Mutations in an antibody Fv against the flagellar protein FlbD

The starting design was an antibody Fv modelled against the bacterial flagellar protein FlbD, where it lay across a patch of strands and their neighbouring loops. All structures and binding effects described here were predicted by computation, and none was measured in an experiment.

Target sequence: MIKVKRLNGKEFVVNSDLILYVEETPDTVITLTTGQKIVVAETVDEIIDKVVDFKSKPIMYIRKMEGKEV

Starting design: VH: QVQLVQSGAEVKKPGASVKVSCKASGYTFLDYFMHWVRQAPGQGLEWMGRILPGGGLTKYAPRLQDRVTMTRDTSTSTVYMELSSLRSEDTAVYYCARLASFLDPERSYWGQGTTVTVSS VL: DVVMTQSPLSLPVTLGQPASISCKSSQSLVDGDGKNRLNWFQQRPGQSPRRLIYEASNRVSGVPDRFSGSGSGTDFTLKISRVEAEDVGVYYCMQSIHSQLTFGQGTRLEIK

Residues are numbered sequentially along each chain. Binder residues carry the prefix VH or VL, and residues without a prefix belong to the target.

Both chains converged on the target loop containing T25, P26 and D27. VH R50 hydrogen-bonded to the backbone of P26, while VL S96 and VL L101 packed against that proline, VL R37 against T25 and VH F33 against D27. In CDR-H3, VH F102 covered the strand residues V29, K37 and V39. CDR-L1 made polar contacts with Y21, E23 and K37, although it also placed VL D31 near the like-charged E23. Elsewhere, VL S99 hydrogen-bonded to E24, VH L30 met N8, and VH L52 rested on L7 and A41.

1. The mutation VL G32->F was predicted to bind far worse than the starting design, which remained the incumbent. In CDR-L1, the glycine backbone had hydrogen-bonded to target Y21 and E23. The candidate could not be placed reliably on the target, so its contacts were unknown. A rigid aromatic ring may have been hard to accommodate where the loop approached the strand so closely.

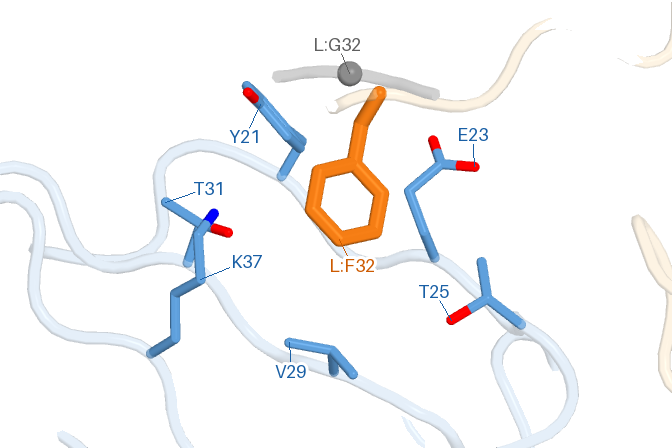
VL G32->F near target Y21 and E23, with the old side chain in gray, the new one in orange and target residues in blue. Dashes in these pictures mark polar contacts in a single prediction; some don't hold up in repeat predictions, and the text doesn't count them.

2. With VH R50->L, predicted binding was weaker, and the incumbent stood. This CDR-H2 arginine had made a hydrogen bond to the backbone of target P26, which a leucine side chain cannot supply. Loss of that bond was a plausible cause, although the model gave no dependable arrangement of the new complex.

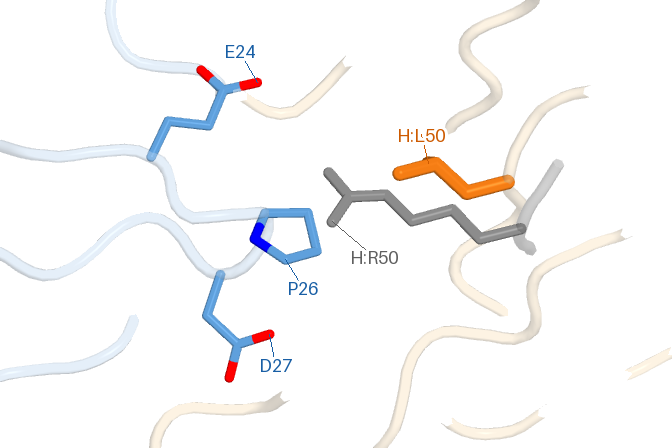
VH R50->L beside target E24, P26 and D27.

3. VH F102->Q came out ahead in the prediction and became the incumbent. The phenylalanine had lain across target V29, K37 and V39. Glutamine kept the V29 contact and the backbone hydrogen bond to D27, packed against T25 and D27, and hydrogen-bonded to both the side chain and backbone of T25. Nearby, VH A100 gained contact with P26 and VH L103 with V39. The amide probably suited the polar groups of this loop, which a phenyl ring could not satisfy.

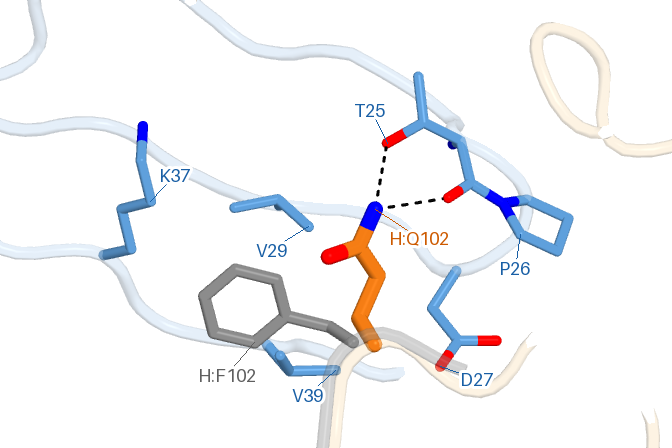
VH F102->Q among target T25, D27, V29, K37 and V39.

4. VL D33->N was predicted to be neutral and was not retained. The CDR-L1 aspartate had formed a hydrogen bond with target Y21 and a salt bridge with target K37. Asparagine gave up the charge pairing but still packed against the lysine, and it hydrogen-bonded to Y21 and T31. The added hydrogen bonding may have offset the lost salt bridge.

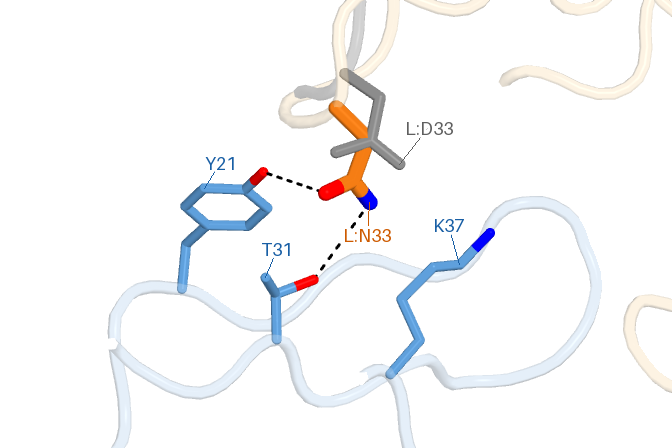
VL D33->N with target Y21, T31 and K37.

5. The CDR-H3 mutation VH A100->V was expected to enhance affinity, and it joined VH Q102 in the incumbent. Alanine and valine both packed against target P26, so the partner was unchanged. The two additional methyl groups of valine probably made a closer fit to the nonpolar proline ring.

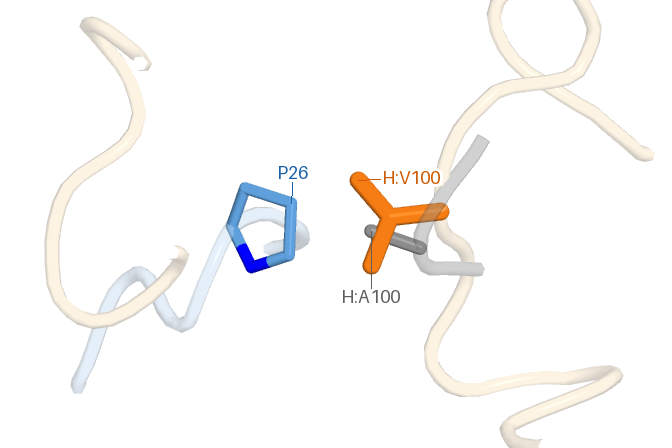
VH A100->V next to target P26.

6. The candidate carrying VH Q102->Y was predicted to bind worse than the incumbent. Tyrosine covered target V29, K37 and V39 much as phenylalanine had, and the hydrogen bonds to T25 disappeared. VH L103 also lost contact with V39, although VH R50 gained a salt bridge with E24. Both aromatic residues thus trailed glutamine, suggesting that bonding to T25 was worth more here than covering the strands with a ring.

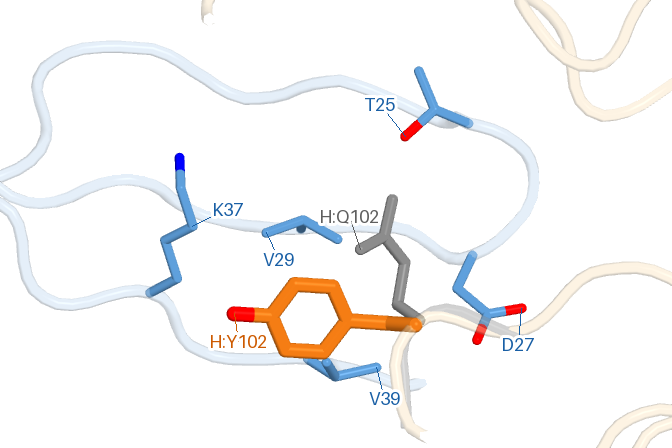
VH Q102->Y amid target T25, D27, V29, K37 and V39.

7. VH S101->G was predicted to be deleterious, so serine stayed. Either residue only grazed target D27, and the one change elsewhere was a new contact between VH Q102 and V39. The contacts did not explain the result. Glycine may have made CDR-H3 more flexible between two residues that engaged the target directly.

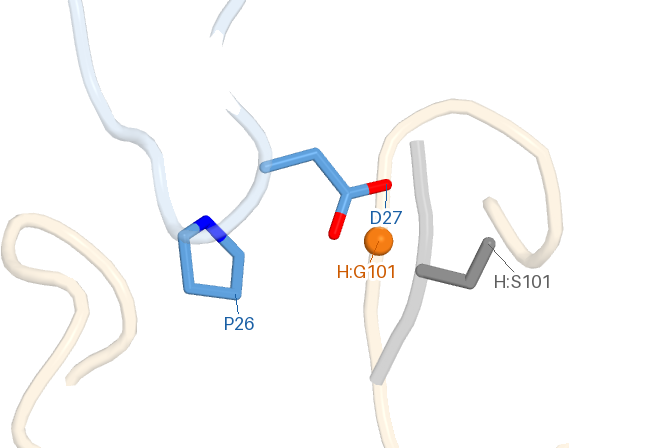
VH S101->G near target P26 and D27.

8. At the same position, VH S101->R came out behind in the prediction. Arginine replaced a marginal contact with a salt bridge to target D27, and VH L103 gained contact with target K37. However, VH Q102 lost its packing and backbone hydrogen bond to D27, and it now bonded to the T25 backbone through its own backbone instead of its side chain. The new charge pair apparently did not repay the disturbance to its neighbour.

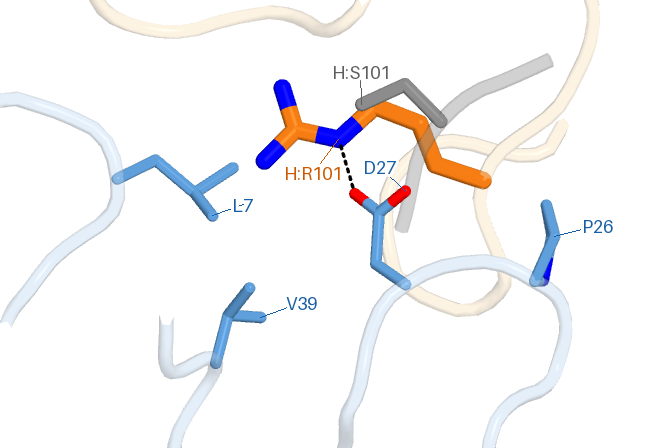
VH S101->R with target L7, P26, D27 and V39.

9. VL G32->Q left predicted binding about the same, and glycine was kept. Glutamine preserved the backbone hydrogen bond to target E23, lost the one to Y21, and packed against both residues. The position therefore did not require glycine. A flexible polar side chain could evidently be accommodated where phenylalanine had fared badly.

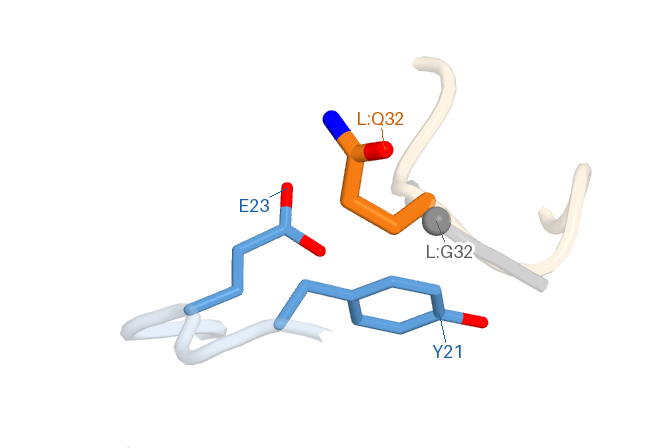
VL G32->Q beside target Y21 and E23.

10. For VH V100->M, predicted binding was much weaker than for the incumbent. Methionine still touched target P26, but VH Q102 lost its hydrogen bonds to T25 and its packing on D27 while gaining contact with V39. The longer side chain probably displaced CDR-H3, so that the cost appeared further along the loop.

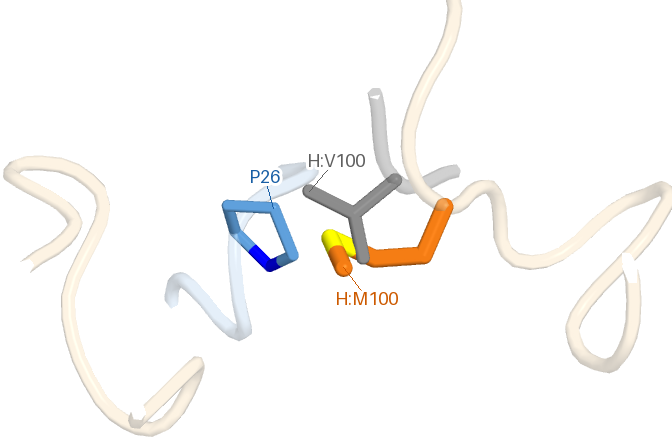
VH V100->M alongside target P26.

11. VH S101->T came out level in the prediction and was not carried forward. Threonine formed a hydrogen bond to target D27, which serine had scarcely reached. VH F33 and VH Q102 both lost their packing on D27, while VH F33 gained contact with L7 and VL S96 with P26. These exchanges seemed to cancel, consistent with a preference for a small hydroxyl-bearing residue here.

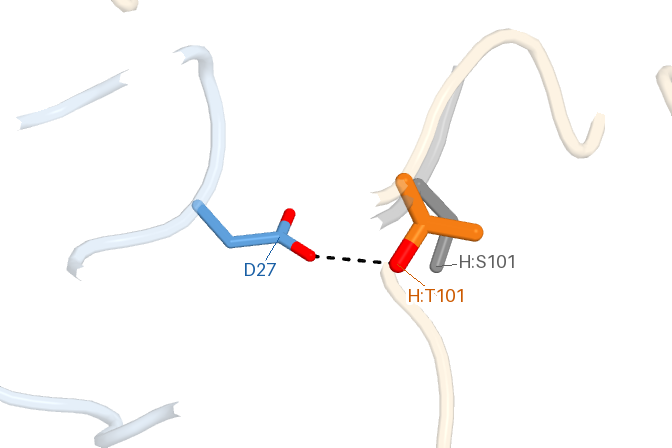
VH S101->T next to target D27.

12. In CDR-L1, VL R37->K was expected to reduce affinity, and arginine was retained. Lysine packed against target T25 as arginine had and added a hydrogen bond to its backbone, while VH Q102 gained contact with V39. These gains did not account for the outcome. The broad guanidinium group may have supported the surrounding binder loops in a way that an amino group could not.

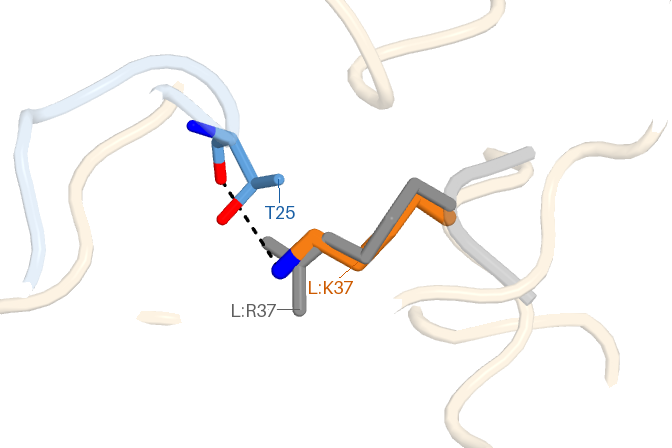
VL R37->K beside target T25.

13. The candidate with VL R37->Y fell far behind the incumbent in the prediction. Tyrosine, like arginine, rested against target T25, so the contacts offered no explanation. Taken with the lysine result, this suggested that both the charge and the shape of arginine mattered, and that a neutral ring supplied neither.

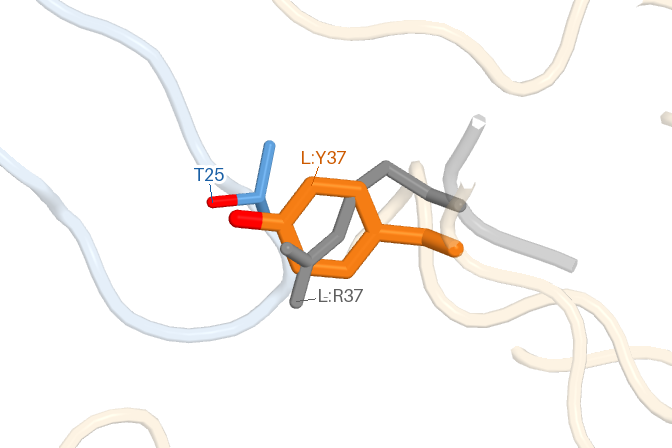
VL R37->Y near target T25.

14. VH V100->Y was predicted to be strongly deleterious, and valine stayed. Tyrosine remained against target P26, but VL R37 lost its packing on T25, while VH Q102 picked up V39 and VL S99 picked up P26. As with methionine, the rearrangement pointed to crowding. The space beside the proline appeared to suit a residue larger than alanine but not much larger than valine.

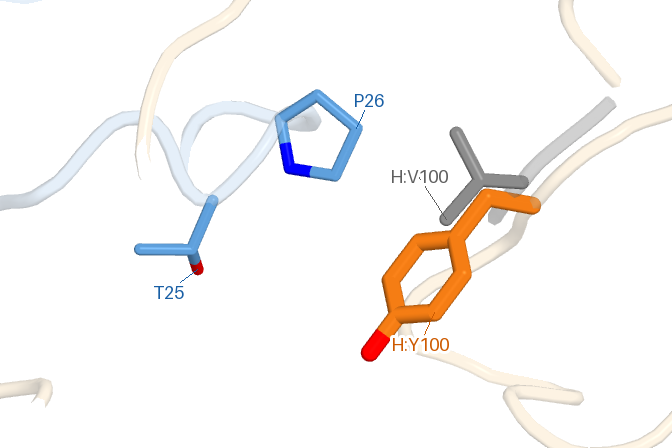
VH V100->Y with target T25 and P26.

15. The CDR-H2 mutation VH L57->F was expected to leave affinity essentially unchanged, and the incumbent stood. Leucine had only brushed target A41, and phenylalanine made no persistent contact with the target, although VH Q102 gained one with V39. Exchanging one large hydrophobic residue for another seemed to matter little at this edge of the interface.

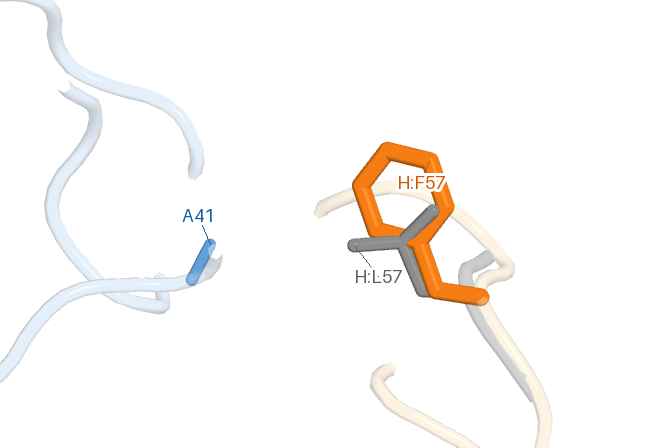
VH L57->F near target A41.

16. VH L57->S was predicted to bind better and entered the incumbent alongside VH V100 and VH Q102. Serine gave up the faint contact with target A41 and made no lasting one in its place, so direct contacts did not explain the gain. A small polar residue may have suited this peripheral site, or the conformation of CDR-H2, better than either leucine or phenylalanine.

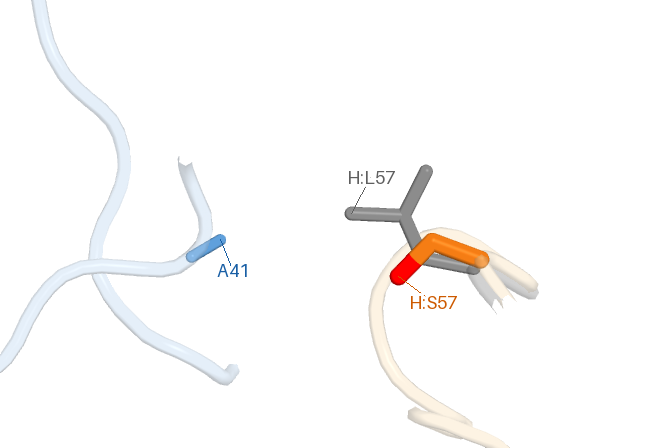
VH L57->S near target A41.

17. With VL I97->T in CDR-L3, predicted binding was far weaker, and isoleucine was kept. Both residues made only glancing contact with target E24 and T25. Elsewhere, however, VH R50 lost its hydrogen bond to the P26 backbone and VH L103 lost a contact with L7. The isoleucine may have helped position the binding loops, a role that the smaller, more polar threonine could not fill.

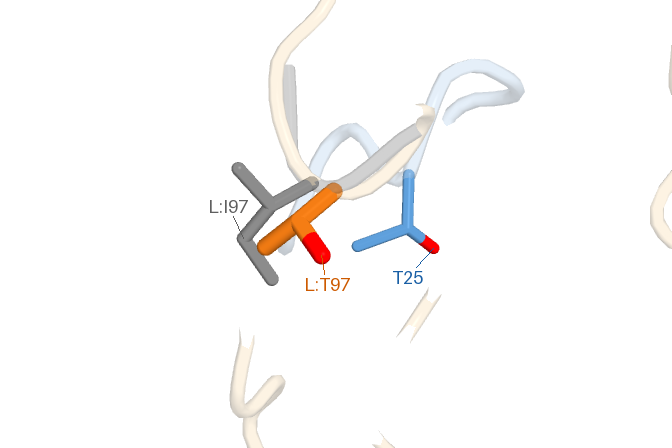
VL I97->T alongside target T25.

18. VL R37->K, now made in the incumbent containing VH S57, was again predicted to bind worse. Arginine only skimmed target T25 in this background, whereas lysine packed against it and hydrogen-bonded to its backbone. VH L103 meanwhile lost contact with L7. The repeated result supported the inference that arginine contributed something beyond direct contact with the target.

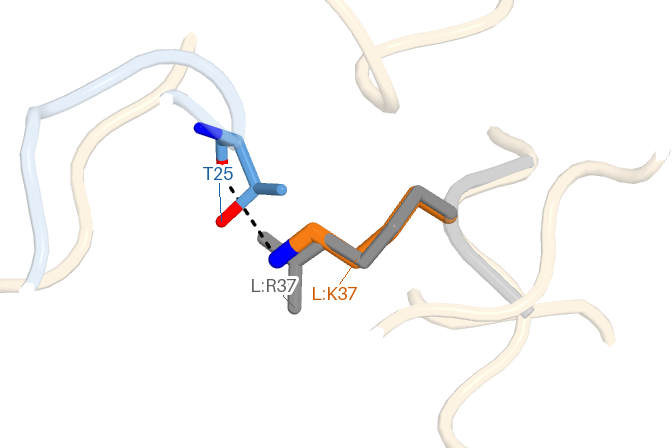
VL R37->K with target T25.

The best design overall combined VH L57->S + VH A100->V + VH F102->Q. It was predicted to bind far better than the starting design, and its interface was modelled with confidence.

Final design: VH: QVQLVQSGAEVKKPGASVKVSCKASGYTFLDYFMHWVRQAPGQGLEWMGRILPGGGSTKYAPRLQDRVTMTRDTSTSTVYMELSSLRSEDTAVYYCARLVSQLDPERSYWGQGTTVTVSS VL: DVVMTQSPLSLPVTLGQPASISCKSSQSLVDGDGKNRLNWFQQRPGQSPRRLIYEASNRVSGVPDRFSGSGSGTDFTLKISRVEAEDVGVYYCMQSIHSQLTFGQGTRLEIK

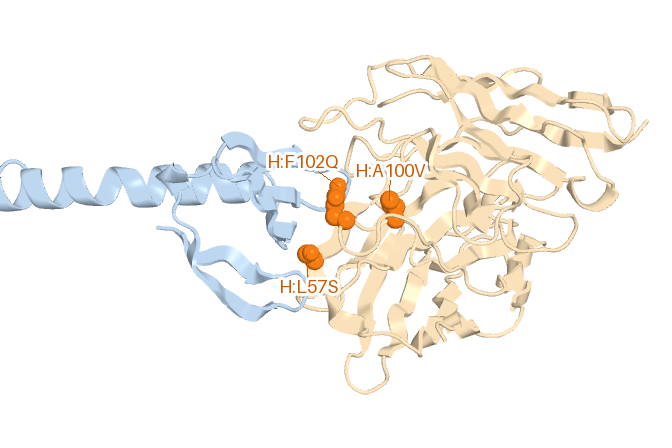
The whole final complex, with the target in pale blue, the binder in pale orange and the side chains that differ from the start as orange spheres.

The predictions favored a binder that fitted closely around the target loop from T25 to D27. In CDR-H3, this meant a compact hydrophobic residue, VH V100, against P26, a serine or threonine at VH position 101, and the amide of VH Q102 hydrogen-bonded to T25. VH R50 supplied a hydrogen bond to the P26 backbone. Around this centre, VL L101, VH F33, VH L52 and VH L103 provided packing, although they were not varied. CDR-L1 met Y21, E23 and K37 through polar contacts and tolerated glutamine at VL position 32 or asparagine at VL position 33. The predictions also favored VL R37, VL I97 and the small polar VH S57, despite their having little or no contact with the target.

The changes to avoid, according to the predictions, were long or bulky residues at VH position 100, aromatic rings at VH position 102 or VL positions 32 and 37, glycine or arginine at VH position 101, and leucine in place of VH R50. Even the modest-looking VL R37->K and VL I97->T were disfavored. An added hydrogen bond or salt bridge did not by itself ensure stronger predicted binding, especially when existing contacts with the target loop were disturbed.